# Tuning a minibinder against a DUF4304 protein

The target is a DUF4304 domain-containing protein from Eubacteriales, possibly just one domain of it: MKINKQVQMQIFKQIKDISIREGFKANSSSIYKVMGDNFVHVDYLIVESKKLVFRIYVKKYSYDKIFWTILKMDENLKKKDSLRATGAFRAPSILIKKGEYEYLEDVKELSESFVSEVITVINSFLVDLDINKYVITHEDLQDNMILKCLAYIDADKQSKAVLIAKKELENENKGRFENDGKGFFEWLLF

The starting design is an 89-residue minibinder: GDDEKLFSLFSKLMEFVEENDIDVDDDEAINLFNLMSMVFEEYDLESQDLSDKEKTKIIIDFLEKYGEDFIPNGEKFKKILKKFKKSLD

This is the structural model for those sequences.
Amino acid sequence: MKINKQVQMQIFKQIKDISIREGFKANSSSIYKVMGDNFVHVDYLIVESKKLVFRIYVKKYSYDKIFWTILKMDENLKKKDSLRATGAFRAPSILIKKGEYEYLEDVKELSESFVSEVITVINSFLVDLDINKYVITHEDLQDNMILKCLAYIDADKQSKAVLIAKKELENENKGRFENDGKGFFEWLLF
Amino acid sequence: GDDEKLFSLFSKLMEFVEENDIDVDDDEAINLFNLMSMVFEEYDLESQDLSDKEKTKIIIDFLEKYGEDFIPNGEKFKKILKKFKKSLD
Repeated sequence: MKINKQVQMQIFKQIKDISIREGFKANSSSIYKVMGDNFVHVDYLIVESKKLVFRIYVKKYSYDKIFWTILKMDENLKKKDSLRATGAFRAPSILIKKGEYEYLEDVKELSESFVSEVITVINSFLVDLDINKYVITHEDLQDNMILKCLAYIDADKQSKAVLIAKKELENENKGRFENDGKGFFEWLLF
Repeated sequence: GDDEKLFSLFSKLMEFVEENDIDVDDDEAINLFNLMSMVFEEYDLESQDLSDKEKTKIIIDFLEKYGEDFIPNGEKFKKILKKFKKSLD
């Protein structure tokens, strides 16, 4: 089943409408929500003209403030939360699920099933969870060392973040997210 | 309204990528679309006194500058973006 442009726009509009009723905010490419101390964000896209692919993320809301402060990008603190979800310079997040839905010629069913799964997955993951501890104890996360630095700083253990940054620089890893000629780990030690 | 131009441009880019036999997986496609969406919002392109071509080139320039953080084989992808940008003239 091919998804033409009109159907794609209907799916995205329906997802946005359902998500907003469930307390999310939305931009063109994602939905996101502040849930207590946490920030959840979901990216989705129609690919190959036939399927909706998605990625569900969570991080501490505070991670972006720490991240931008380190990178000397404090102007972002005054901007919309959409930058935490889709910005080129945003704190890394925990990927908690990725998946896909095949379009079976029912825009409503696809959209409702997707948003329902998003809510279920997010609620299940966050039950009694300490995000900082999760980040610190897991080794397979994307941008793992940056994320650990953020978790340590948020947990008032900045000296552990400094040790990570020094070790990464000893291994010639200056860190992603270069700003003004310095990577993340260089800025952290500056 | 805002989304129609974004989806149209992304669709054209993905068609161009396919025609040039570049593999773009689902994670890369999502990340690329997110970056394009962000440029639309951050630079407030809809309120600028810019032509559609100028808006498109601003987005492509941003993708060329930051795309390699999100797309493996970034050198190859940068070459394709330069060709795509020229094809819009």

The binder lays its second helix across the target's strands, where hydrophobic Leu45 and Val53 sit among charged Asp43, Lys51, Arg55 and Lys98. Its first helix meets a target helix bearing Met9 and Phe12, and its third reaches a target loop at Ala88 and Phe89.

All structures and binding effects described here are predicted by computation, and none has been measured at the bench. Each mutant is built on, and compared with, the current lead, meaning the best design so far.

## 1. F7I + D26K

F7I + D26K is predicted to be severely damaging. In the starting binder, Phe7 rests against target Met9 and Phe12, while Asp26 forms a salt bridge with target Lys51, close to Glu48 and Glu100. Lysine might suit those glutamates, but it would face Lys51 with a like charge. The mutant cannot be placed reliably on the target, so its contacts are unknown and neither mutation can be singled out.

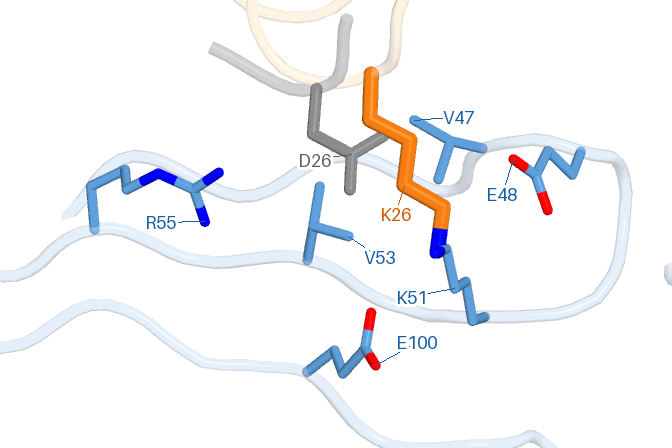
D26K overlaid on the earlier pose near target Glu48, Lys51 and Glu100, with the old side chain gray, the new one orange and target residues blue. Dashes in these pictures mark polar contacts in a single prediction; the description keeps to bonds found in a majority of the models.

## 2. I30L

I30L is predicted to improve binding. Ile30, in the binder's second helix, sits against target Asp43, Leu45, Val53 and Arg55. Leucine keeps these neighbors and also reaches Tyr44, while binder Asn31 and the backbone of Asp27 gain hydrogen bonds to target Arg55. Leucine branches farther from the backbone, which may let the helix settle more snugly on the strands. This mutant becomes the current lead.

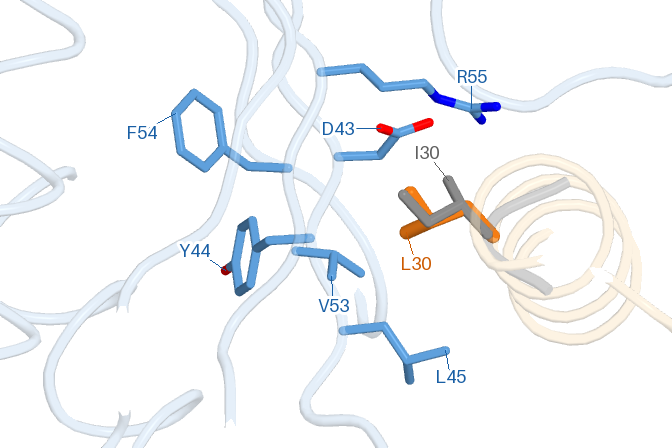
I30L among target Asp43, Tyr44, Leu45, Val53 and Arg55.

## 3. S37L

The calculation disfavors S37L. Ser37, farther along the same helix, only grazes target Asn27, Ser28 and Ser29. Leucine presses against Asn27 and Ser28, but binder Phe7 and Phe10 lose contacts near the target's N-terminus. A bulky hydrophobic group probably fits this polar patch poorly.

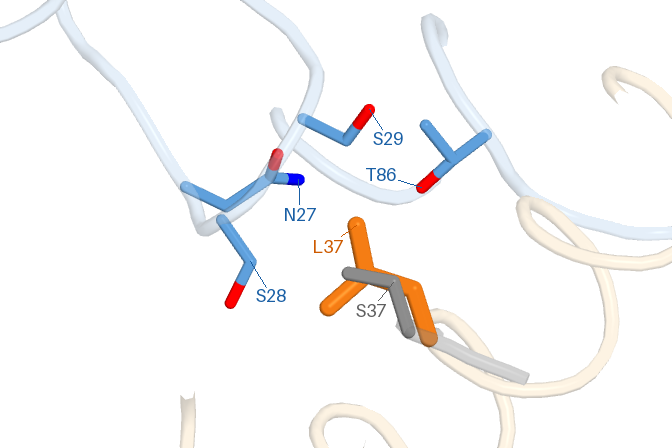
S37L beside target Asn27, Ser28 and Ser29.

## 4. D69G

D69G is predicted to be advantageous. This binder loop position only brushes target Arg176, whether as aspartate or glycine, but neighboring Phe70 gains a backbone hydrogen bond to that arginine. Glycine's flexibility may help the loop adjust. Although binder Glu41 loses its hydrogen bond to target Ser82, the mutation joins I30L in the current lead.

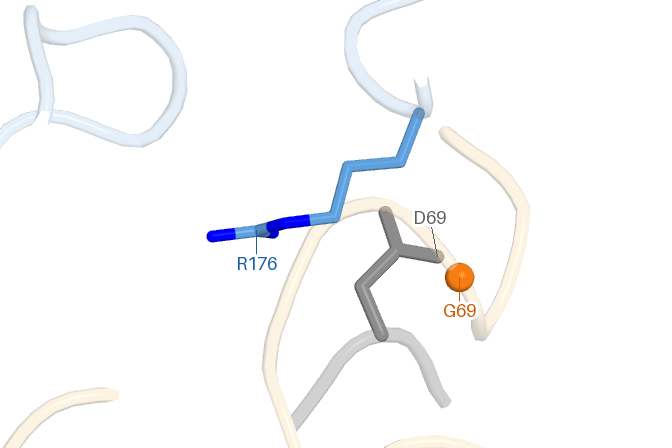
D69G near target Arg176.

## 5. F7Y + S11D

F7Y + S11D is predicted to diminish binding. In the binder's first helix, Tyr7 retains phenylalanine's contacts with target Met9 and Phe12 and adds a hydrogen bond to the Ser28 backbone. Binder Asp11 forms a salt bridge with target Lys5, which serine hardly reached. New polar contacts may not repay the cost of shedding water, and the binder's Phe70 also loses its bond to target Arg176.

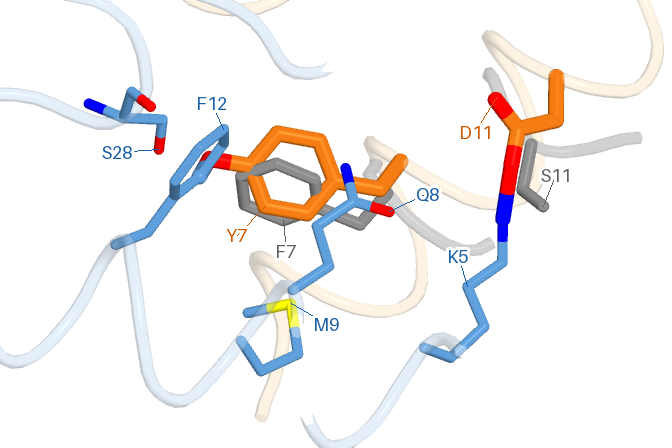
F7Y + S11D with target Lys5, Met9, Phe12 and Ser28.

## 6. M38E

M38E is predicted to be tolerated, with no clear gain. Met38, in the binder's second helix, lies against target Gly87 and Ala88. Glutamate does the same and hydrogen-bonds to the Ala88 backbone, suggesting that this position need not be hydrophobic. The current lead stays unchanged.

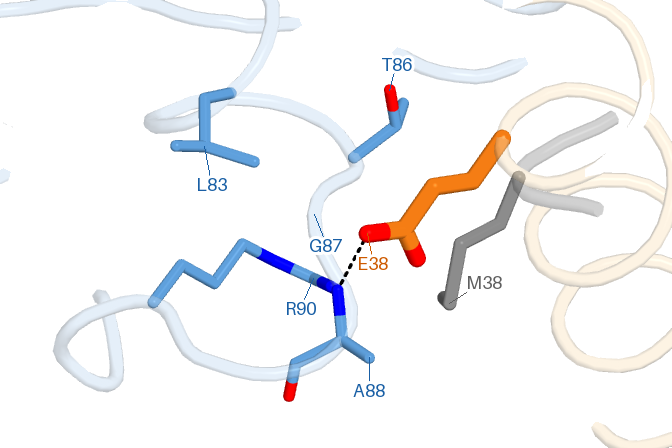
M38E beside target Thr86, Gly87 and Ala88.

## 7. F7M + M38L

F7M + M38L is strongly disfavored by the calculation. Both new side chains keep their predecessors' target partners: Met9 and Phe12 for position 7, Gly87 and Ala88 for position 38. Binder Phe70 loses its bond to target Arg176, but the contacts hardly explain so large a drop. The missing aromatic ring at position 7 is one possible cause, though the pair cannot isolate it.

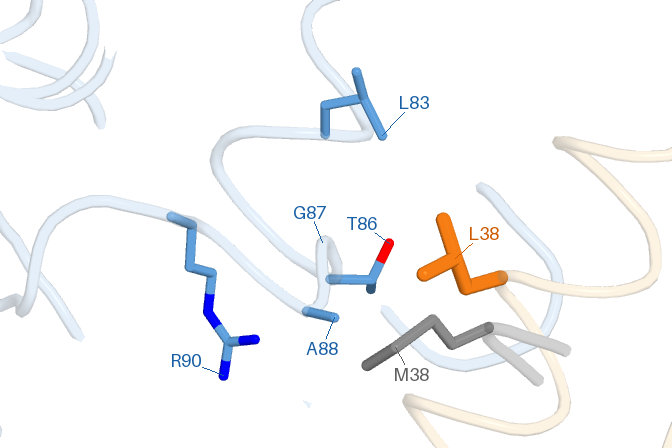
M38L near target Thr86, Gly87 and Ala88.

## 8. P72K

P72K is predicted to impair binding. Pro72, in a binder loop, skims target Gln142 and Arg176, whereas lysine finds no lasting partner. Nearby Phe70 loses its backbone bond to target Arg176, so proline's rigidity may help shape this loop.

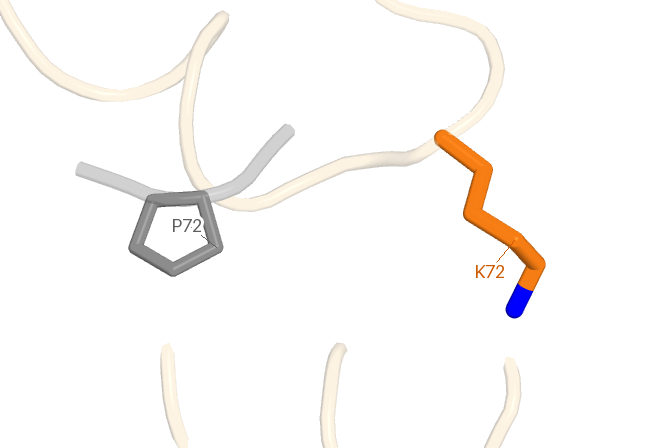
P72K, with the old binder overlaid on the new pose and no target residue near enough to draw.

## 9. F33Q

F33Q is predicted to be harmful. Phe33, in the binder's second helix, covers target Ser29 and Leu45. Glutamine still touches both and adds a hydrogen bond to the target's Tyr44 backbone. That bond is apparently a poor substitute for a broad, nonpolar ring over Leu45.

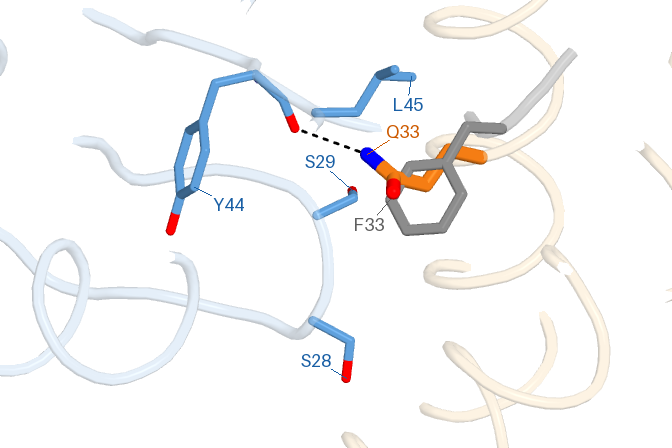
F33Q with target Ser29, Tyr44 and Leu45.

## 10. E4A

E4A is predicted to diminish binding sharply. Glu4, at the start of the binder's first helix, leans on target Met9, which the shorter alanine scarcely reaches. Distant contacts shift too: binder Met38 moves from target Ala88 to Thr86, and Phe70 loses its bond to target Arg176. Glu4 may help set the binder's overall seating, since the local loss seems small for such an effect.

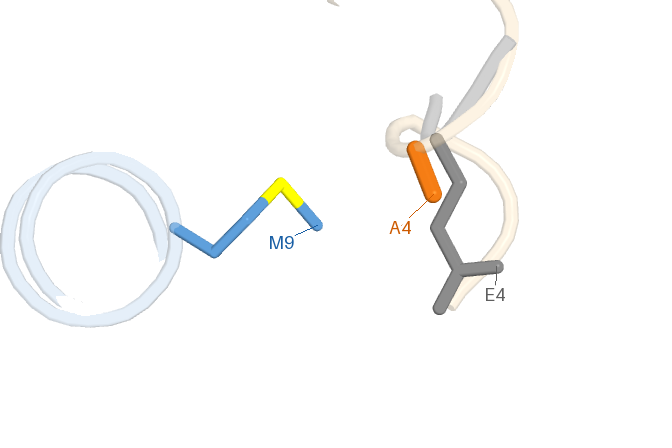
E4A next to target Met9.

## 11. E18V

The calculation disfavors E18V. Glu18, late in the binder's first helix, has only a glancing contact with target Lys2, and valine makes no persistent contact. The bond between binder Phe70 and target Arg176 disappears as well. Losing a loose charge attraction could matter, as could valine's weaker preference for helices.

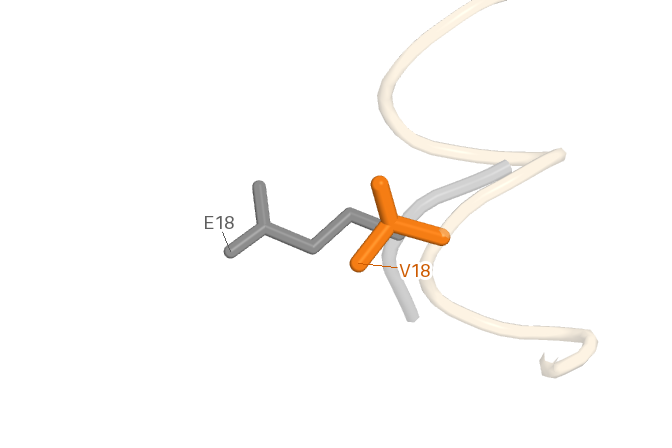
E18V, with the old binder superimposed on the new pose and no target residue in drawing range.

## 12. F33W + F70W

F33W + F70W is predicted to be harmless, but no real improvement. Binder Trp33 keeps target Ser29 and Leu45, adds Phe12 and hydrogen-bonds to the Tyr44 backbone. Binder Phe70 touched target Ala88 and bonded to Arg176; tryptophan there bonds to the Ala88 backbone and contacts Ala88, Arg90, Arg176 and Phe177. More contact need not mean a better design, though the two mutations could also offset each other. Neither is kept.

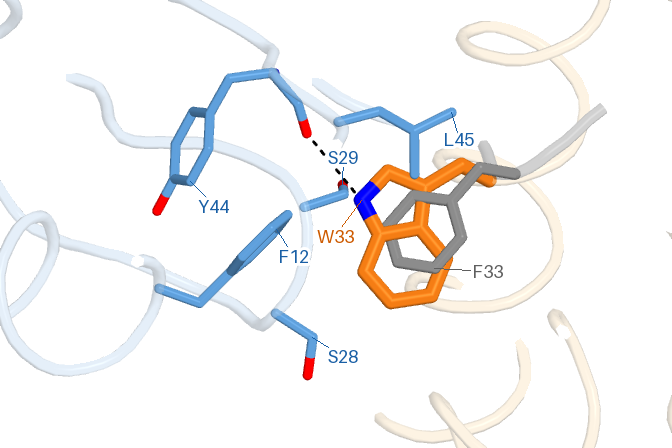
F33W among target Phe12, Ser29, Tyr44 and Leu45.

## 13. S11W + F33Y

S11W + F33Y is predicted to be damaging. Binder Trp11 lies against target Lys5 and Gln8, where serine made little contact. Binder Tyr33 retains target Ser29 and Leu45, reaches Phe12 and hydrogen-bonds to the Ser28 backbone. These added contacts do not explain the decline, and either mutation could be responsible.

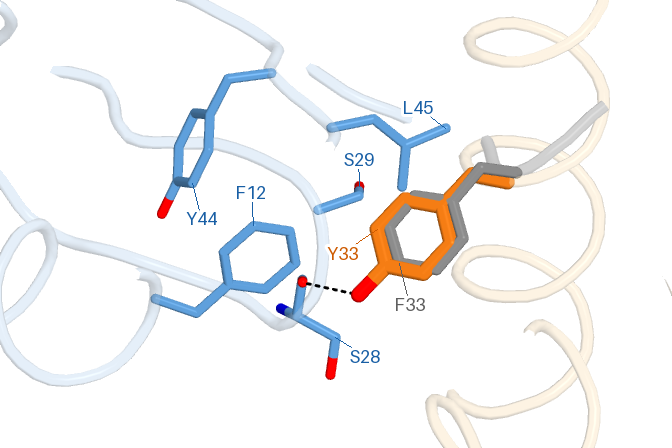
F33Y with target Phe12, Ser28, Ser29 and Leu45.

## 14. E18S

E18S is predicted to impair binding. Serine gives up glutamate's faint contact with target Lys2, with no other contact changes. Both a polar and a hydrophobic replacement now fall short, which suggests that binder Glu18 contributes through its charge or its support of the helix.

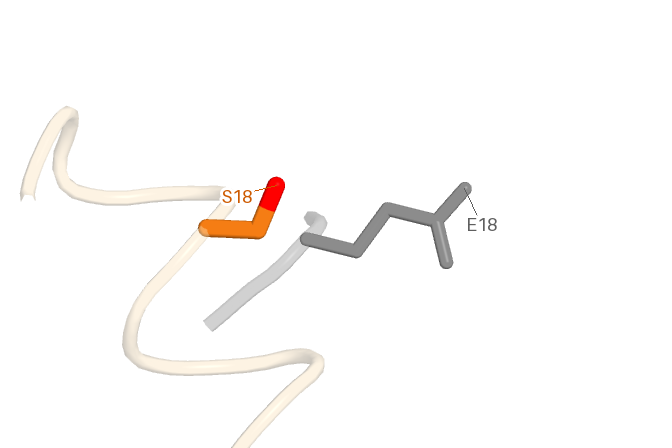
E18S, with the old binder laid over the new pose and no target residue close enough to show.

## 15. D3P

D3P is predicted to be tolerated, leaving binding about level. Asp3, just before the binder's first helix, forms a salt bridge with target Lys16 and touches Ser28. Proline keeps Ser28 and trades the bridge for nonpolar contact with target Met9 and Phe12. Meanwhile, binder Leu30 loses touch with target Leu45 and Val53. Gains and losses seem to cancel, and the mutation is not carried forward.

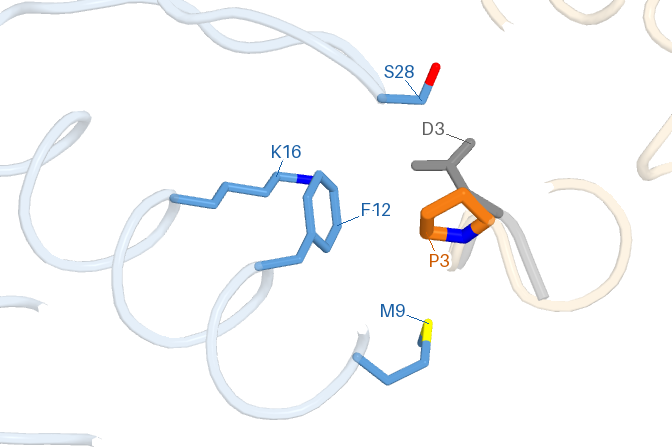
D3P near target Met9, Phe12, Lys16 and Ser28.

## 16. D25T + M38S

D25T + M38S is predicted to boost binding. Binder position 25, in a loop, has no stable target contact before or after. At position 38, methionine's contacts with target Gly87 and Ala88 give way to serine's hydrogen bond with Thr86 and contact with Phe89.

One helical turn along, binder Glu41 now bonds to target Ser82 and touches Leu83, and binder Glu42 forms a salt bridge with target Lys79. The smaller serine may let this end of the helix approach, although neither mutation is tested alone. Binder Phe70 loses its contact with target Ala88 and its bond to Arg176, so that bond appears dispensable. Both mutations are kept.

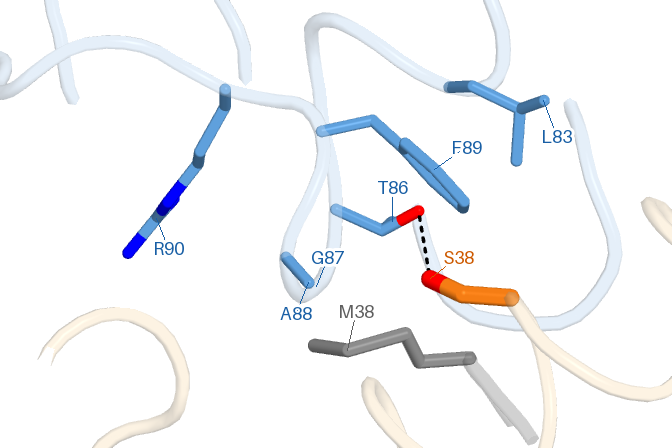
M38S beside target Leu83, Thr86, Ala88 and Phe89.

## The final design

The best design carries D25T + I30L + M38S + D69G. The calculation favors it by a wide margin over the start, and its interface is predicted with confidence.

Its sequence is: GDDEKLFSLFSKLMEFVEENDIDVTDDEALNLFNLMSSVFEEYDLESQDLSDKEKTKIIIDFLEKYGEGFIPNGEKFKKILKKFKKSLD

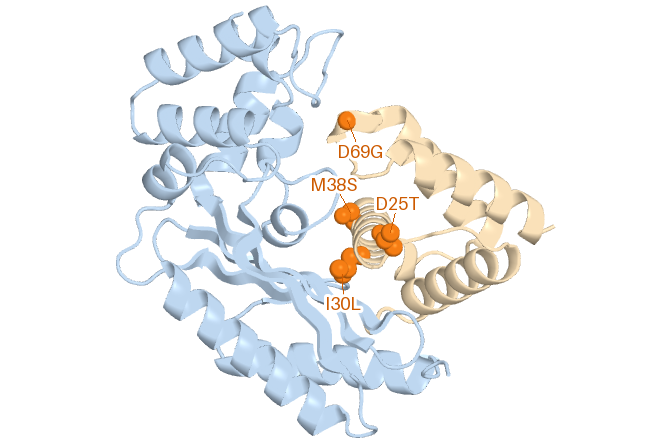
The final complex, with the target pale blue, the binder pale orange and side chains that differ from the start as orange spheres.

## What this target wants

The predictions favor a helix with a hydrophobic center lying across the target's strands. Leucine is preferred to isoleucine at binder position 30, and an aromatic ring to glutamine at 33, both over target Leu45. Polar contacts surround this center: binder Asp26 and Asp27 pair with target Lys51, Arg55 and Lys98, while binder Asn31 and Asn34 supply hydrogen bonds. Farther along, the favored design has small serines at 37 and 38, then glutamates at 41 and 42 reaching target Ser82 and Lys79.

Aromatic side chains carry the flanks. Binder Phe7 meets target Phe12, and every mutant replacing it fares worse, though always with a second mutation present. On the other side, binder Phe62 and Tyr66 meet target Phe89, and binder Phe70 nestles against target Phe67, Trp68, Leu71 and Phe177. In that binder loop, the predictions favor glycine at 69 and proline at 72.

The calculations argue against hydrophobic bulk at binder position 37, and against stripping away Glu4 or Glu18 simply because they make little contact. They also give no automatic reward for an extra hydrogen bond or a larger ring, so each local gain has to be weighed against the fit of the whole interface.